Designing a minibinder against Autophagy-related protein 101

The target is Autophagy-related protein 101 from Xylariales.

Target sequence: MAEPRSLSIPQEAANALSTLTEALRSATYKPLLDYEICLEEDIIQNVIPVVNLLPPPAGDVSYPEVRVNVVHFNKPASIPVPPELIAIIVPVHIATGGAKIAGHALEAESYWEITKEEQVEPDFYALLVLFQKP

Starting binder sequence: NRPFRNAEELREAIEELIEQAEEIIEERRRSGERVGLTEEQADYYHEQVKDIAEELEEVKAGKEELRELERLFRKLNGLALKAASV

Every structure and every verdict on binding here comes from computation, with no experimental measurement behind it.

1. Would you tag the V49M variant as better than the starting design, worse, or tied in predicted binding? Better. Position 49 sits on the binder's second helix, and neither valine nor the longer, more flexible methionine makes steady contact with the target. Elsewhere, binder Q20 and I24 gain packing against target P31 and L39, while binder R74 loses its salt bridge to target E117. The contacts do not explain the gain, so the effect may be indirect. This variant becomes the current lead.

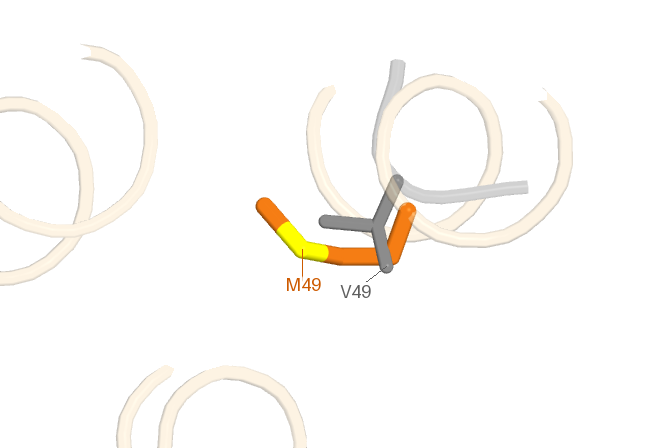
Close-up of V49M with the old side chain in gray and the new one in orange; target residues, blue in these close-ups, are too distant to be drawn here. In every panel, a dashed line is a polar contact in that particular model; the text counts only contacts that most of the models share.

2. Which better describes the N77I variant: a stronger predicted binder than the current lead, or a weaker one? A weaker one. On the binder's third helix, N77 rests against target P80, and isoleucine keeps that contact while reaching target Y35. A nonpolar side chain looks well suited to those rings, but binder K82 loses its salt bridge to target E84, and binder Q20 leaves target P31. Since other polar contacts form, the cause is uncertain. The lead stays as it is.

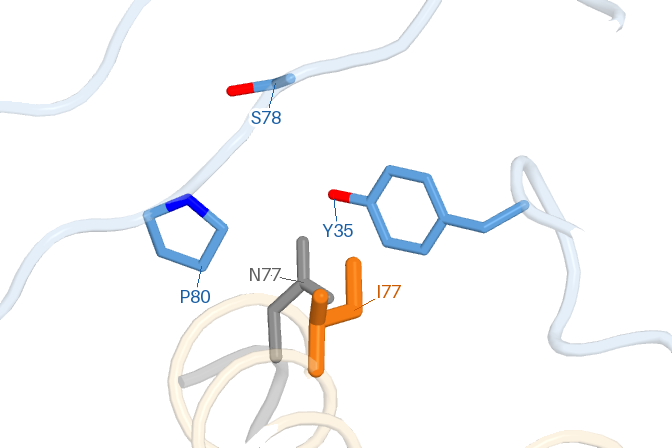
Close-up of N77I with target Y35, S78 and P80.

3. Does A13E/Q20E render the binder less effective in the predictions? Yes, far less effective. Both positions lie on the first helix. Binder A13 packs against target L33, whereas E13 has no steady contact. Binder E20 preserves the hydrogen bond that Q20 makes to the backbone of target L33, but gives up the packing on target P31 and L32. Charged carboxylates prefer water and probably suit this greasy stretch poorly, though the two substitutions cannot be judged separately. Neither is kept.

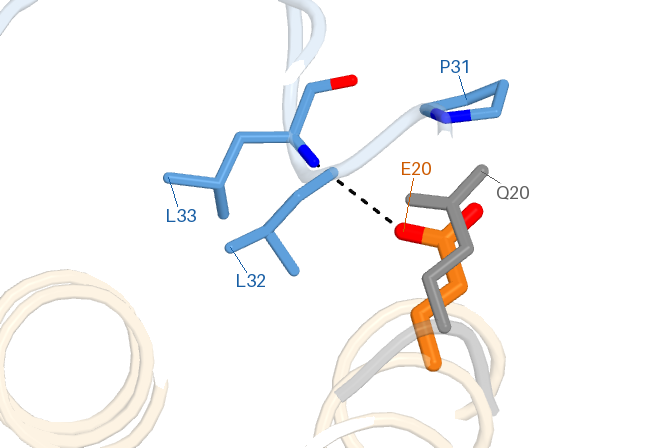
Close-up of Q20E with target P31, L32 and L33.

4. So if we introduce F4K/K75Y/G78A, does predicted binding go down? No, it goes up. On the third helix, G78 only grazes target P80 and P82, while alanine's methyl group packs against both; alanine also favors a helix more than glycine does. Nearby, Y75 brushes target P82 and E84, where K75 had no steady contact. In the binder's opening loop, K4 gives up the faint touch of F4 on target L33.

The binder also shifts on the target. Its first-helix residues L17 and Q20 leave target L32, its loop residue R34 reaches target I48 and the backbone of V66, and its second-helix E39 meets target L39. No single substitution can take the credit, and all three pass into the new lead.

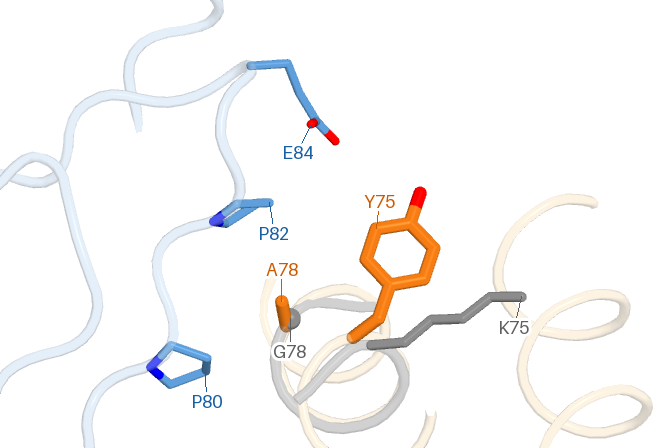
Close-up of G78A and K75Y with target P80, P82 and E84.

5. Is the K82E variant predicted to hold on to the target more tightly? Seemingly not; its grip stays similar. Late in the third helix, binder K82 packs on target L85 and hydrogen-bonds to target Q132. Glutamate only skims those residues, along with target R67 and L130, but binder R29 picks up a hydrogen bond to Q132. That replacement may help explain why reversing the charge matters so little. The lead retains K82.

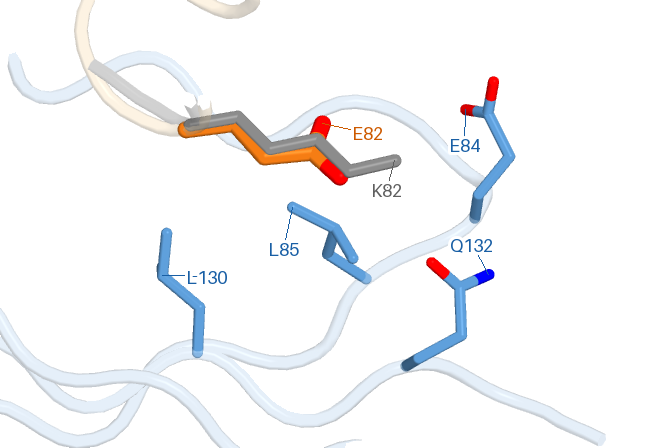
Close-up of K82E with target E84, L85, L130 and Q132.

6. Up, down or flat: predicted binding after V35R/A84L? Sharply down. In the loop between the binder's first two helices, V35 makes glancing contact with target R67, while arginine brushes target E41, Q45 and I48. At the end of the third helix, A84 lightly touches target I37 and N69, while leucine packs on target L32 and I37. That sounds useful, but the binder shifts, and its R34 and E39 lose the contacts gained in variant 4. Extra bulk at either position may be incompatible with the lead's placement. Both substitutions are dropped.

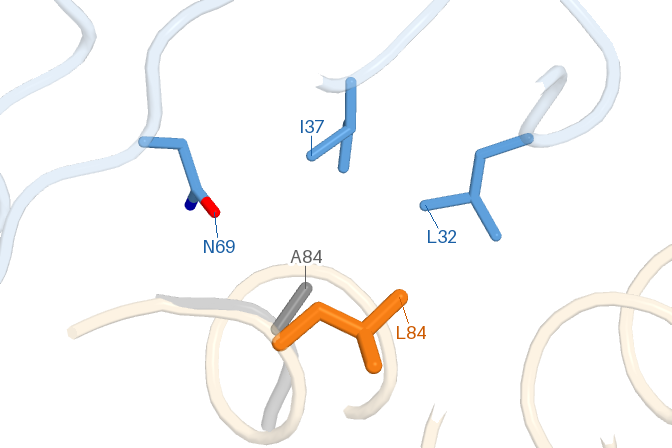
Close-up of A84L with target L32, I37 and N69.

7. Better, worse or tied: how would you tag the predicted binding of D43A/M49A? Much worse. In the current lead, both second-helix residues meet the target: D43 forms a salt bridge with target K30, and M49 now packs against target L33. Neither alanine makes steady contact, and the binder adopts a different pose. Trimming away both a charge pair and a nonpolar contact plausibly unsettles this helix's hold, but this variant cannot tell us which loss matters more. The lead is unchanged.

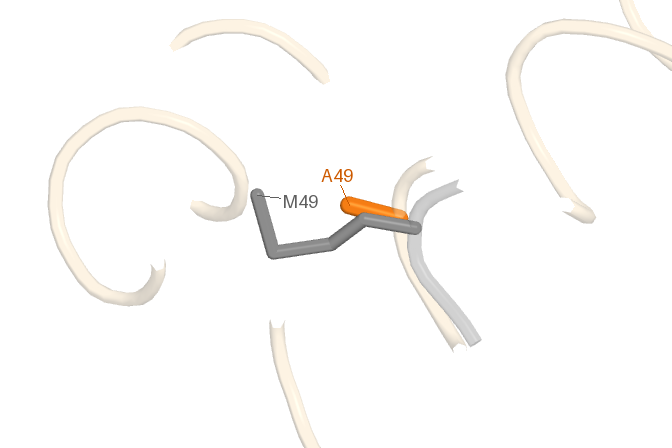
Close-up of M49A with the old binder laid onto the new pose and no target residue near enough to draw.

8. Is the H46Y variant expected to be a stronger binder than the current lead, or a weaker one? A weaker one. From the second helix, H46 lies against target P31, L32 and L33 and hydrogen-bonds to the backbone of L33. Tyrosine retains the packing but loses the bond, and binder F73 also parts from target L33. Histidine's compact ring, with nitrogens able to form hydrogen bonds, seems to fit a spot where tyrosine's more distant hydroxyl cannot do the same job. H46 stays.

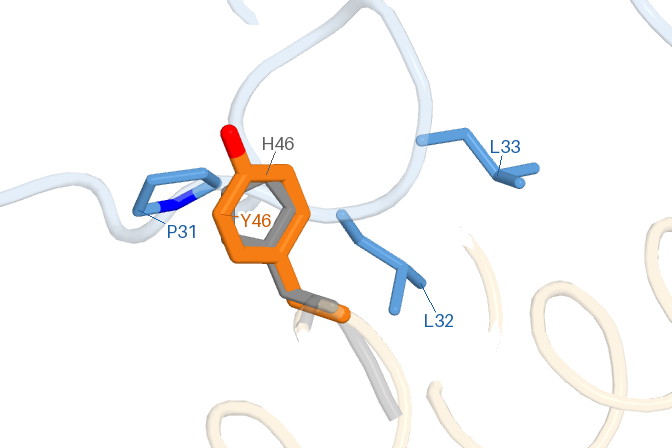
Close-up of H46Y with target P31, L32 and L33.

9. Does R28H/Y75L make the modelled binder less effective? No, it is about equally effective. Binder R28, on the first helix, packs against target R67 despite their shared positive charge; histidine eases that clash of charges but only just reaches R67. Leucine at binder position 75 loses tyrosine's light contact with target P82 and E84. Binder L81 and S85 also lose backbone hydrogen bonds to target N69. Relief from repulsion may offset these losses, or each change may simply matter little. Neither substitution is adopted.

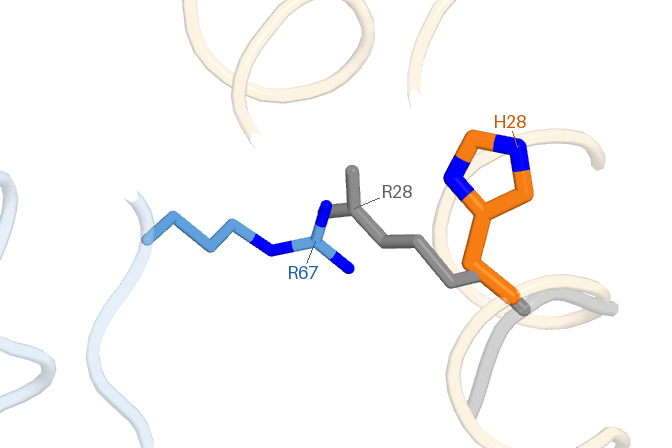
Close-up of R28H with target R67.

10. If we introduce A42V/N77I, does predicted binding drop? No, it rises. On the second helix, A42 only grazes target P31, L32 and L39, whereas the branched valine packs against target L32, I37 and L39, apparently filling out a hydrophobic patch. Binder I77 adds target L33 and Y35 to the P80 contact that asparagine makes. Binder E39 also gains a salt bridge to target K30, and binder M49 reaches target L32.

N77I alone lowered predicted binding in variant 2, but that was before the pose shifted. Valine may be responsible for the gain, or isoleucine may suit its new surroundings; the pair does not settle it. Both join the current lead.

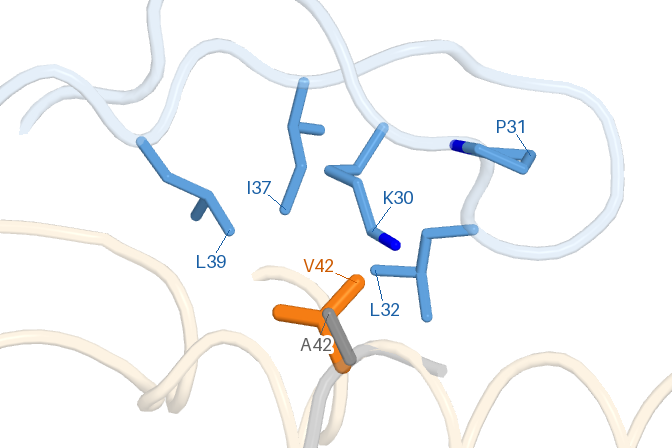
Close-up of A42V with target K30, P31, L32, I37 and L39.

11. Does the V42D variant hold the target more tightly in the model? Seemingly not; its grip loosens greatly. Binder V42 nestles against target L32, I37 and L39, but aspartate makes no steady contact. The binder shifts, with its R28 leaving target R67 and its R34 leaving target I48. The two side chains are similar in size, so the likely problem is the cost of burying a negative charge among nonpolar groups. The lead keeps valine.

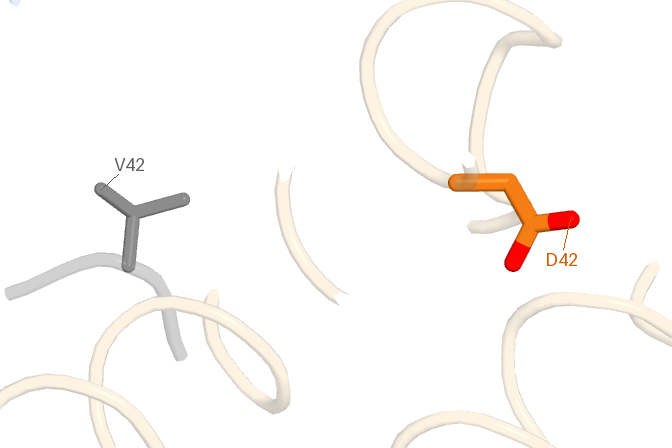
Close-up of V42D with the old binder laid onto the new pose and no target residue close enough to show.

12. After E33Q/Y75R/I77L, is predicted binding up, down or flat? Down. Binder Y75 now packs on target P82 and hydrogen-bonds to target E84, and arginine does neither, despite a charge that could pair with E84. Leucine at binder position 77 keeps target Y35 and P80 but trades L33 for L32. In the binder's loop, Q33 loses the slight contact of E33 with target R67. The pose shifts as well, so the decline cannot be pinned on one substitution. None is carried forward.

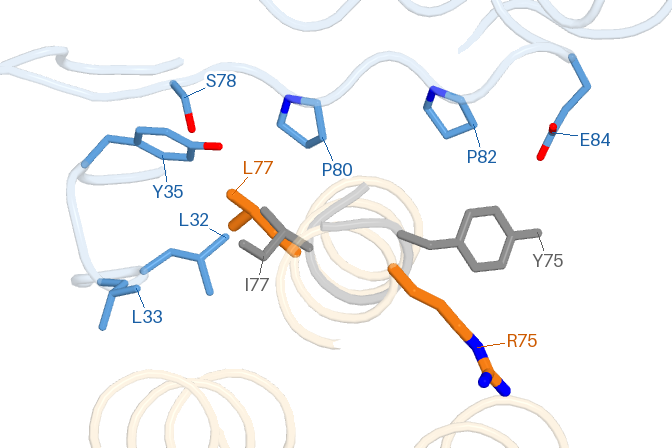
Close-up of I77L and Y75R with target L32, L33, Y35, P80, P82 and E84 among the residues drawn.

13. Which tag fits the predicted binding of D43W: better, worse or tied? Roughly tied. The salt bridge from binder D43 to target K30 disappears, and tryptophan finds no steady contact in its place. The bridge appears dispensable here, perhaps because binder E39 also pairs with K30. This points toward M49A as the more damaging half of variant 7, although that lead lacked the E39 bridge, so the inference is tentative. D43 remains.

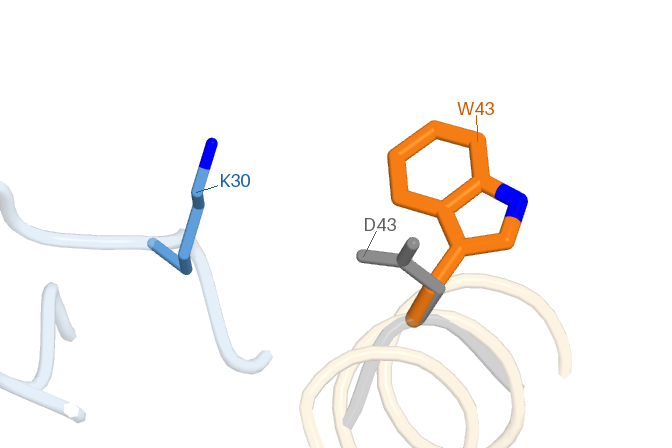
Close-up of D43W with target K30.

14. Would you expect V35A/A53V/F73H to give a stronger binder than the current lead, or a weaker one? The prediction is a much weaker one. Binder loop position 35 brushes target R67 as either valine or alanine. On the second helix, V53 loses the faint contact of A53 with target L33. On the third, F73 packs against that same leucine, while the smaller, more polar histidine hardly reaches it. Binder L81 also loses target L128. Thinner nonpolar cover around L33 is a plausible cause, but no substitution is tested alone. The lead stands.

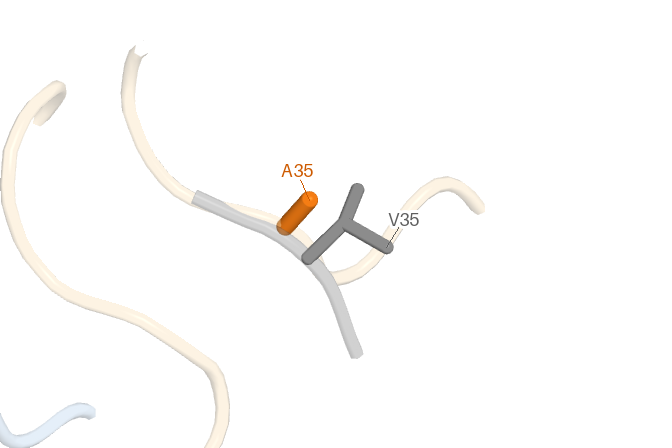
Close-up of V35A, with no target residue within drawing range.

15. Is E39D predicted to leave the binder less effective? No, about as effective as before. Binder E39, on the second helix, packs against target K30 and L39 and forms a salt bridge with K30. The shorter aspartate preserves the packing without the bridge, and binder V42 gains contact with K30. Taken with variant 13, this suggests that either bridge to K30 can be spared while the other acidic residue is present. The lead keeps E39.

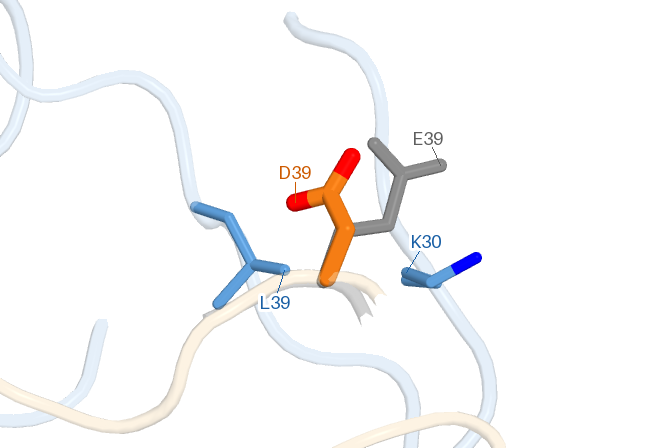
Close-up of E39D with target K30 and L39.

16. And if we introduce V35E/K82L, does computed binding go down? No, it holds roughly steady. Binder E35 makes a backbone hydrogen bond to target R67, which valine only brushes. Binder L82 gives up lysine's hydrogen bond to target Q132, but keeps the packing on target L85 and adds L130. Binder R29 again bonds to Q132 and also forms a salt bridge with target E65. These exchanges seem to balance, and, as in variant 5, position 82 looks tolerant. Neither substitution is retained.

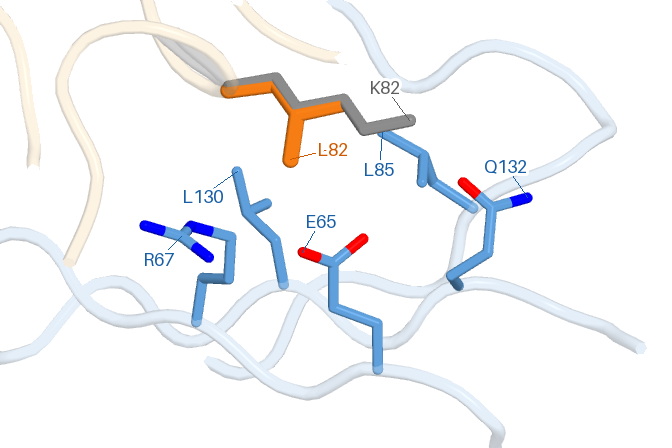
Close-up of K82L with target E65, R67, L85, L130 and Q132.

17. Does the E47D/L81F variant have a tighter predicted hold on the target? Seemingly not; its grip loosens. Position 47, on the binder's second helix, has no steady target contact as either acid. On the third helix, F81 reproduces leucine's packing on target Y35 and L128 and its backbone hydrogen bond to target N69, while binder S85 loses its packing on target V68. The larger ring might disturb the binder's tail, or aspartate might weaken its helix; the contacts leave this open. Both are set aside.

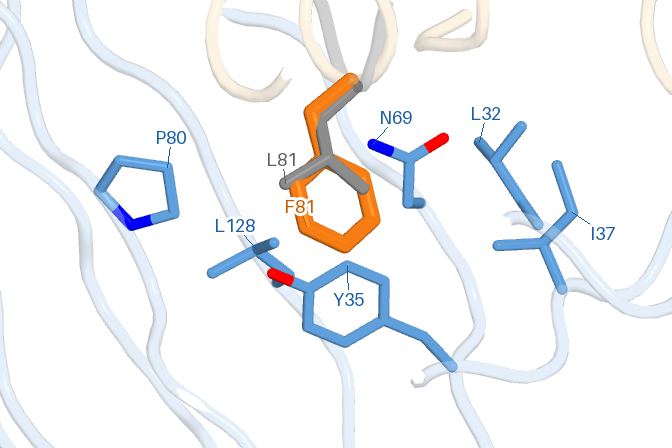
Close-up of L81F with target L32, Y35, I37, N69, P80 and L128.

The best design overall is variant 10, which carries F4K/A42V/V49M/K75Y/N77I/G78A. It is predicted to bind far better than the starting design, and its modelled interface is a confident one.

Final binder sequence: NRPKRNAEELREAIEELIEQAEEIIEERRRSGERVGLTEEQVDYYHEQMKDIAEELEEVKAGKEELRELERLFRYLIALALKAASV

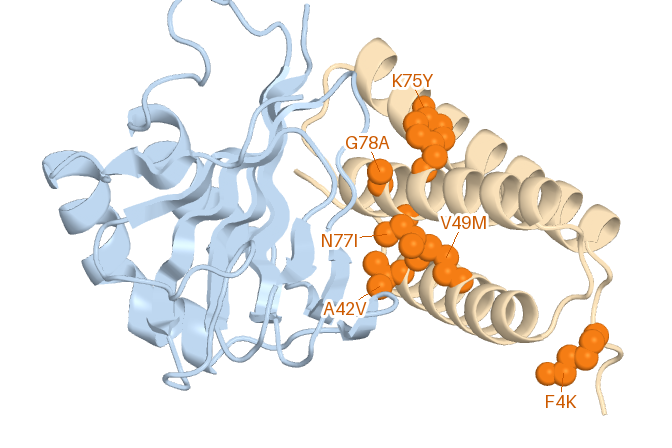
The whole final complex, with the target in pale blue, the binder in pale orange and the side chains that differ from the start as orange spheres.

What does this target want from a binder? The predictions favor close nonpolar packing on target L32, L33, I37 and L39. The binder's second helix supplies it through a compact hydrophobic side chain at 42, a methionine at 49, and a histidine at 46 that also bonds to the target backbone. The single substitutions at 42 and 46 give the firmest evidence.

On the third helix, the favored design has nonpolar F73, I77, A78 and L81 covering target L33, Y35, P80, P82 and L128, with Y75 bonding to target E84, although support for these choices comes from combined substitutions. The binder's R34 and its tail residues S85 and V86 add hydrogen bonds along the target strand from V66 to N69. Binder position 82 accepts varied side chains, and either salt bridge to target K30 can be lost with little predicted cost.

The predictions argue against a negative charge at binder position 42 and a tyrosine at 46. More tentatively, they discourage shrinking M49, making F73 polar, enlarging L81 or A84, and placing acidic residues against target L32 and L33.